# Tuning an antibody Fv against a DUF433 protein

The target is a DUF433 domain-containing protein from candidate division MSBL1, possibly just one domain of it.

Target: MSETVKEAKIVKDEKMGGAARLEGTRVRVMDIVKKYEILGYSAEEISQAFGVSVKDVFDALSYYQDHREEVRSEIREQRDFVEKYRSSAET

Starting Fv: VH: EVQLVESGGGLIQPGGSLRLSCVVSGFTISDYSISWIRQAPGKGLEWVSVITSRGETYYADSVKGRFTISRDSSQNTLYLQMNSLRAEDTAVYYCARVLPSGGAWGQGTLVTVSS VL: DIQMTQSPSPLSASVGDRVTITCQASQDIYNDLNWYQQKPGKAPKLLIHDASHLQAGVPSRFSGSGSGTDFTFTISSLQPEDIATYYCQQSDGYPFTFGGGTKVEIK

A model of the two together, with the target as the first chain:
Amino acid sequence: MSETVKEAKIVKDEKMGGAARLEGTRVRVMDIVKKYEILGYSAEEISQAFGVSVKDVFDALSYYQDHREEVRSEIREQRDFVEKYRSSAET
Amino acid sequence: EVQLVESGGGLIQPGGSLRLSCVVSGFTISDYSISWIRQAPGKGLEWVSVITSRGETYYADSVKGRFTISRDSSQNTLYLQMNSLRAEDTAVYYCARVLPSGGAWGQGTLVTVSS
Amino acid sequence: DIQMTQSPSPLSASVGDRVTITCQASQDIYNDLNWYQQKPGKAPKLLIHDASHLQAGVPSRFSGSGSGTDFTFTISSLQPEDIATYYCQQSDGYPFTFGGGTKVEIK
């Protein structure tokens, strides 16, 4: 019996608002990219913070390289939406 | 064993300068993001600055333009250059490894800014 | 900046009580929240990282839960040695920010 090598580690489905995420986790690609590009954390630090493998971190960063505008747009939209909603709700 | 030891605190007049040092052992300083965190007497904790494992620096708004974080990997030492000191900078200053565990803090060094 | 609102402050409870401290973030910080214990004259000690992960060597009576904007820290049965000030801290974005602290006292 041959073994099937599982190639996809990134999934998009109805969970997490459709954002790309590591399969079997609630860790989105944008979550990893935020820590890596914006906060300056290493892949090892990110691996430990999210409880995922360093390979998983690199898989997410690899996906990001192919989908940069998708992921960057998600980061911008999240921050803009939450700020506007919270300010409105506090009135 | 992971250890961080701060030094360089003291009494200084407003407008003066001090350089804090944090000597680390048990890990290579450039592999981790290391922060300065301060606590004014009888007050809560305030994050001051970080140098990331990749060498990027960030500062609290209250210290931007006056404080400079740096490191010397050959000495395994973190620095905080504090210029134009104000009375509100009076605090115990801790260095801390923020990630991954956030559990490694120094003992702190007291900086008192007073006439 | 991400504001962290911590309550109650202060808190008095009896030995053996269940103690609950809450922390609210001004925006979604996922699970990027830590809980610290600080005794007078000492550096803070990390108890819980990433909302719910107990630091090694920390007694199991300490726990944390929550995600997004609302987080809870619980001491299941308060002990005399748990007298301290407790801080939440977000590590989702710079500047990192702390809650105002909750001083826990035995009544």

The site includes target helix residues K34–L39, E45, Q48 and A49, and the G40–S42 loop. Binder residues are marked VH or VL, unmarked residues are the target's, and numbering is sequential along each chain. All structures and outcomes here are computed predictions, not measurements.

## VH P100L and VL Q27N/Y94L

VH P100 rests on Q48, VL Q27 grazes V82, and VL Y94 packs against L39 and hydrogen-bonds its backbone. Do these mutations leave binding better or worse?

Result: Worse, by prediction. No reliable pose emerges, but losing the tyrosine's hydrogen bond may contribute. The starting Fv remains the working design.

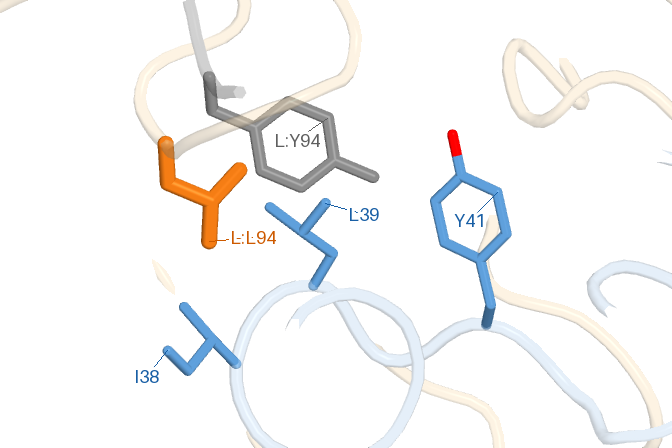
VL Y94L beside L39 and Y41, with the old side chain gray, the new orange and target residues blue. The close-ups each come from a single predicted structure, whose polar contacts are dashed; the text counts only contacts that most of the models share.

## VH S101P and VL N31K

Neither original residue touches the target steadily. Is this variant a worse binder?

Result: No, it is predicted to bind better and becomes the working design. VH P101 packs against Q48, which gains a hydrogen bond from VH Y32, while VL K31 makes no steady contact. Proline may stiffen CDR-H3, though neither mutation is tested alone.

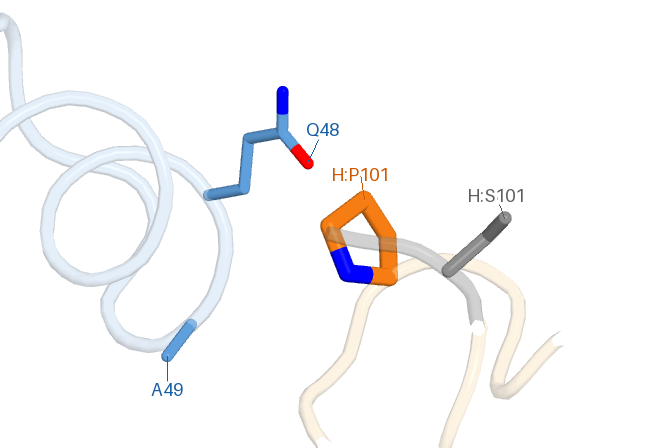
VH S101P beside Q48 and A49.

## VH D31S/S53Q and VL D32R

VH D31's backbone hydrogen-bonds S42, VH S53 bonds to G40, S42 and E45, and VL D32 salt-bridges K34. Can we order this variant without losing binding?

Result: No, predicted binding drops sharply. The pose is uncertain, but arginine may repel K34 and glutamine may crowd the target loop.

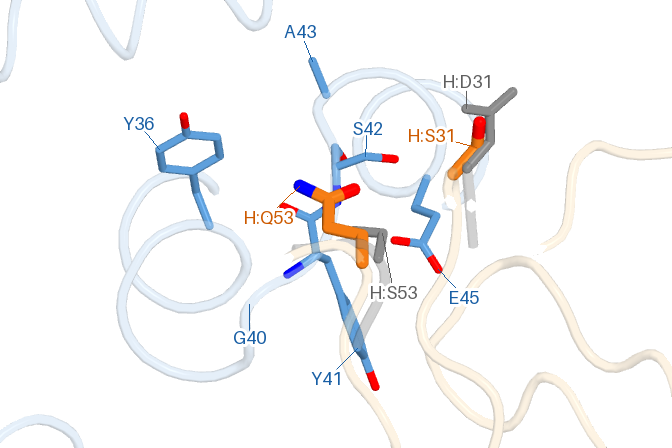
VH D31S/S53Q overlaid on the earlier pose near S42 and E45.

## VH S33P/P101E and VL S91D

VH S33 hydrogen-bonds E45 through backbone and side chain, VH P101 meets Q48, and VL S91 grazes L39. What happens to binding?

Result: Predicted binding decreases greatly, with no dependable pose. Proline lacks both an amide hydrogen and a hydroxyl, so it probably loses hold of E45.

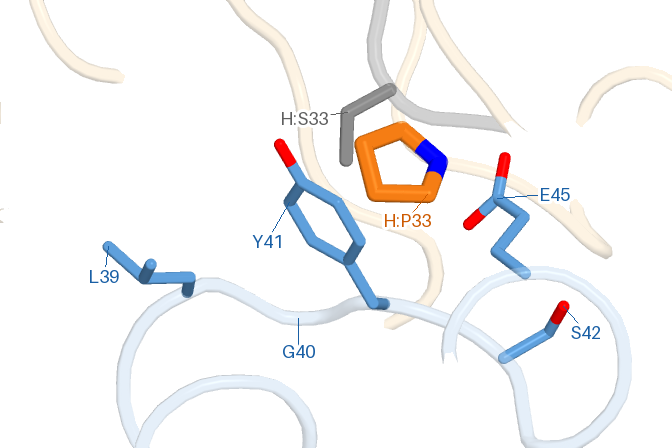
VH S33P beside Y41 and E45.

## VH T52I and VL D28T/D50I

VH T52 lies against G40, VL D28 brushes Q78, and VL D50 salt-bridges K35. Does this variant cost any binding?

Result: No, predicted binding holds, and the working design stays unchanged. VH I52 still meets G40, VL T28 reaches V82, and VL I50 covers A49 and F50. This packing may offset the lost salt bridge and lost VH S53 hydrogen bonds.

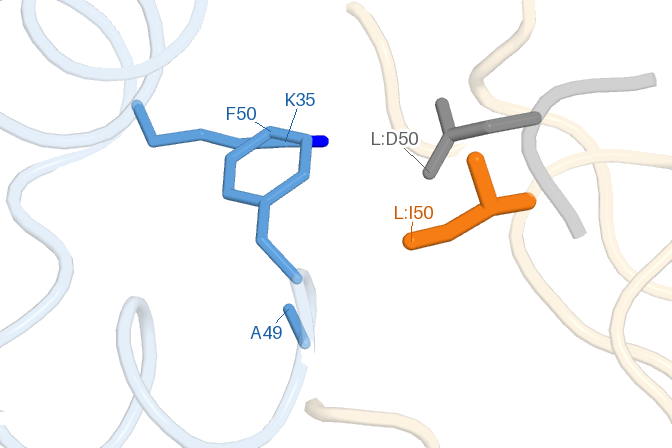
VL D50I beside K35, A49 and F50.

## VH D31S/T52L

VH D31's backbone bonds to S42, and VH T52 sits against G40. What happens if we replace both?

Result: Modelled binding weakens. VH S31 has no steady contact and VH L52 only grazes I38. Despite new VL contacts, hydrogen bonds to S42, E45 and Q48 disappear, suggesting that VH sits less snugly.

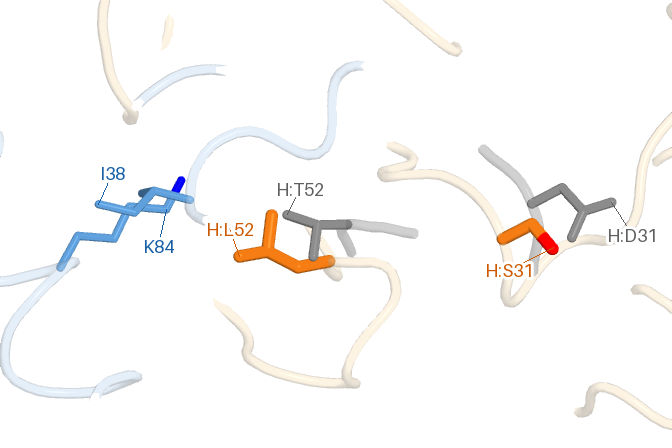
VH D31S/T52L with I38 and K84, the old binder overlaid on the new pose.

## VH T52L and VL S91D

VH T52 contacts G40, while VL S91 skims L39. Is binding better or worse with these mutations?

Result: Worse, as computed, with no trustworthy pose. Both VH T52L variants lose ground, hinting that leucine fits beside G40 less well than beta-branched threonine or isoleucine.

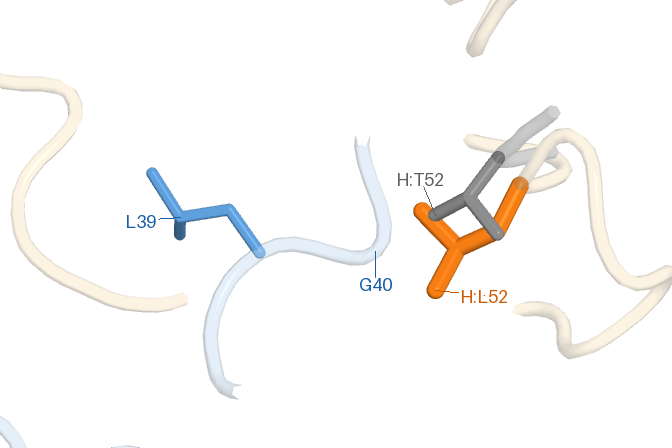
VH T52L overlaid on the earlier pose near L39 and G40.

## VH D31S/V98L and VL S91D

VH D31's backbone bonds to S42, VH V98 has no steady contact, and VL S91 skims L39. Is this a worse binder?

Result: No, it is predicted to bind far better and becomes the working design. The new residues hardly touch the target, but VH L99 gains packing against K35 and VH P101 moves from Q48 to A49. VH L98 may reposition CDR-H3, although its effect is not isolated.

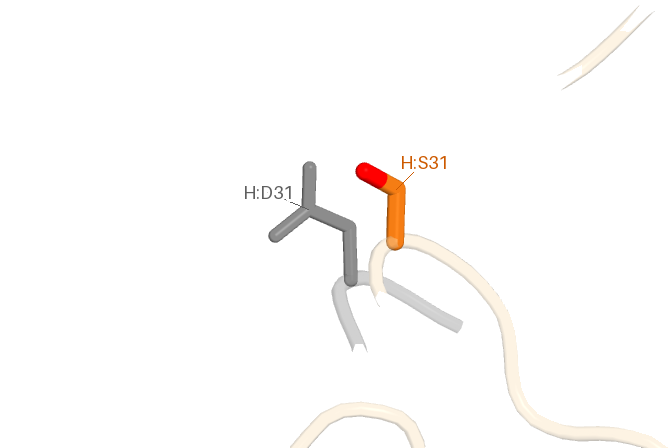
VH D31S, with no target residue close enough to draw.

## VH S31D/S53T/Y58L

VH S53 hydrogen-bonds E45 and the S42 backbone, VH S31 grazes both residues, and VH Y58 brushes I38 and K84. Can we order this variant without worry?

Result: No, binding is expected to fall steeply. No reliable pose shows why, but threonine's extra methyl may crowd the target loop.

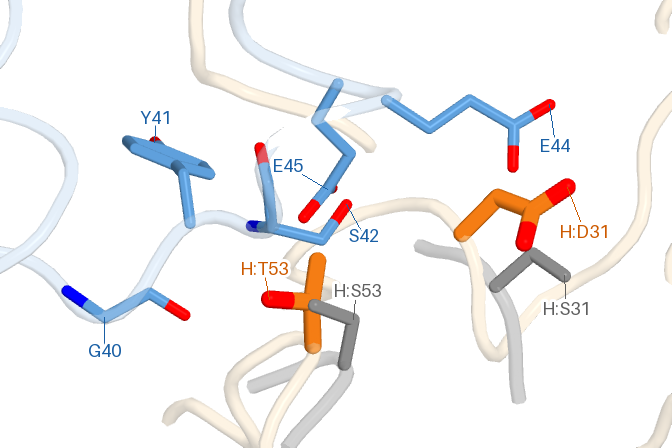
VH S31D/S53T overlaid on the earlier pose near S42 and E45.

## VH S53H and VL D92S

VH S53 bonds to S42 and E45, and VL D92 salt-bridges K34. What does introducing these mutations do?

Result: Predicted binding decreases greatly. VH H53 bonds to the G40 and S42 backbones but not E45, and VL S92 merely grazes K34 and L39. Releasing these charged partners probably outweighs histidine's added packing.

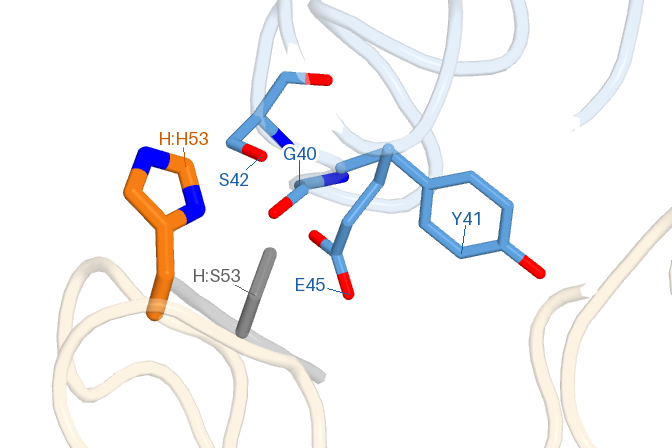
VH S53H beside G40, Y41, S42 and E45.

## VH Y32H/S53M and VL D91E

VH Y32 lies against E45 and hydrogen-bonds Q48, VH S53 bonds to S42 and E45, and VL D91 skims L39. Is there a cost in binding?

Result: Yes, a large predicted loss. The pose shifts and VL E91 bonds to Y41, but VH H32 and VH M53 make only glancing contact. Disrupted hydrogen bonding around E45 is a likely cause.

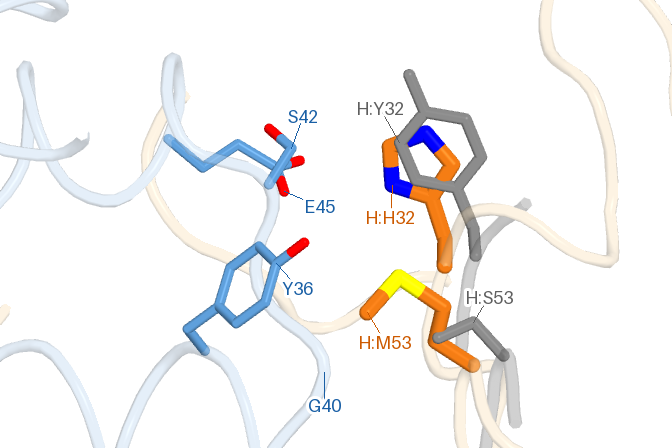
VH Y32H/S53M near G40 and E45, the old binder overlaid on the new pose.

## VH I29V/S31D/Y58K

VH I29 has no steady contact, VH S31 grazes S42 and E45, and VH Y58 brushes I38 and K84. What happens if we go with this variant?

Result: Predicted binding improves, making this the working design. Contacts at VH V29 and VH D31 are unchanged, VH K58 approaches the like-charged K84, and VH R54 trades a bond to Y41's backbone for packing against S42. These contacts do not explain the gain.

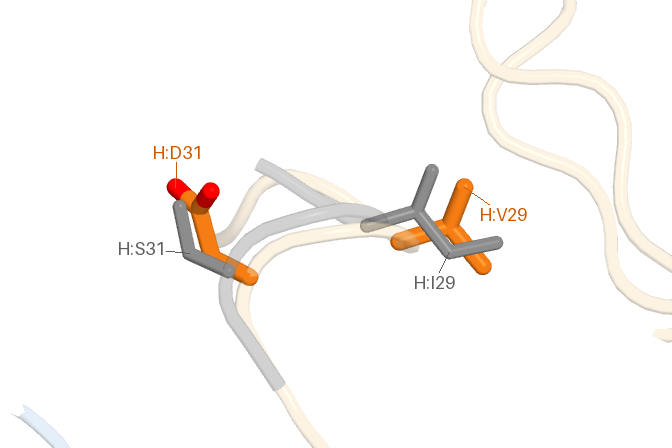
VH I29V/S31D, with no target residue close enough to draw.

## VH S33A and VL Y30S

VH S33 touches Y41 and hydrogen-bonds E45, while VL Y30 leans on R28. Does binding end up better or worse?

Result: Neither; predicted binding is about equal, and the working design stays. VL S30 only skims R28. VH A33 keeps the Y41 contact and the backbone bond to E45, suggesting that the hydroxyl there is dispensable.

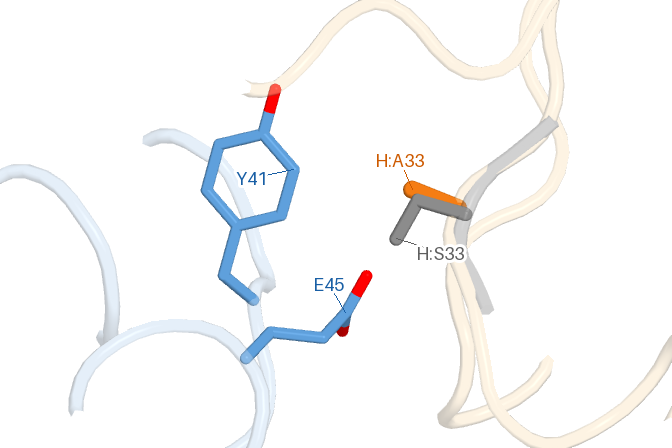
VH S33A near Y41 and E45, the old binder overlaid on the new pose.

## VH L99Y/P101S

VH L99 nestles among K35, Y41, E45 and A49, and VH P101 meets A49. Is this variant a worse binder?

Result: Yes, it is modelled to bind worse. VH Y99 hydrogen-bonds Y41 and A49 but packs only against A49, while VH S101 just brushes E45. The new polar contacts apparently cannot replace the lost nonpolar fit.

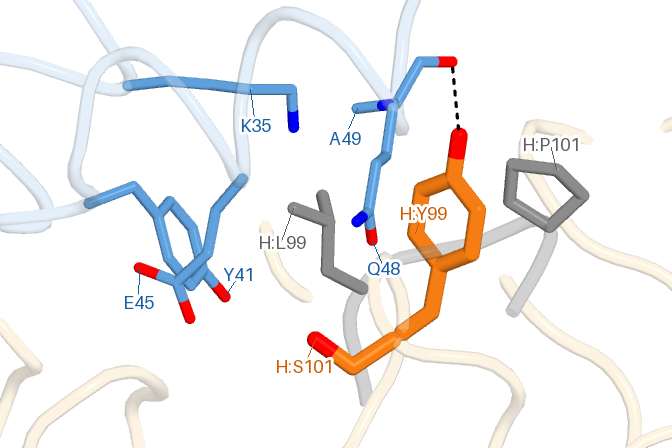
VH L99Y/P101S beside Y41, E45 and A49.

## VH T52Y/L99H/P100V

VH T52 meets G40, VH L99 sits among K35, Y41, E45 and A49, and VH P100 grazes A49. Can we order this variant without losing binding?

Result: No, predicted binding drops sharply. The pose is unresolved, but tyrosine may be too bulky beside G40, and histidine too polar to replace leucine.

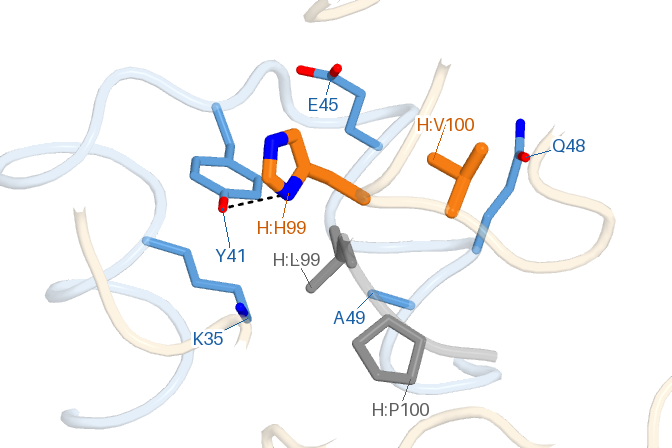
VH L99H/P100V beside K35, Y41 and A49.

## What this target wants

The best design carries VH I29V/Y58K/V98L/S101P and VL N31K/S91D, and is predicted to bind far better than the starting Fv.

Final Fv: VH: EVQLVESGGGLIQPGGSLRLSCVVSGFTVSDYSISWIRQAPGKGLEWVSVITSRGETKYADSVKGRFTISRDSSQNTLYLQMNSLRAEDTAVYYCARLLPPGGAWGQGTLVTVSS VL: DIQMTQSPSPLSASVGDRVTITCQASQDIYKDLNWYQQKPGKAPKLLIHDASHLQAGVPSRFSGSGSGTDFTFTISSLQPEDIATYYCQQDDGYPFTFGGGTKVEIK

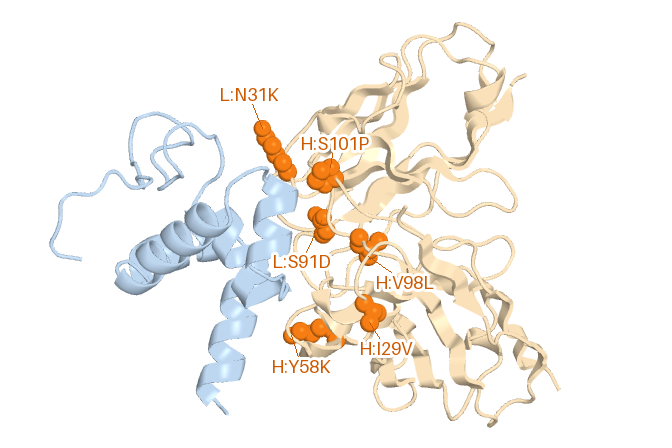
The final complex, with the target pale blue, the binder pale orange and side chains that differ from the start as orange spheres.

The predictions favor small hydrogen-bonding groups around S42 and E45: serine at VH 53 and a free backbone amide at VH 33. They favor nonpolar CDR-H3 packing from VH L99 and VH P101, with leucine at VH 98 alongside. VH Y32 holds Q48, VL Y94 holds L39, and the acidic VL D32 and VL D92 pair with K34.

Because mutations come in groups, individual effects remain inferences. The predictions argue against enlarging VH S53, putting proline at VH 33 or leucine or tyrosine at VH 52, replacing VH L99 with a polar ring, and removing the acids facing K34.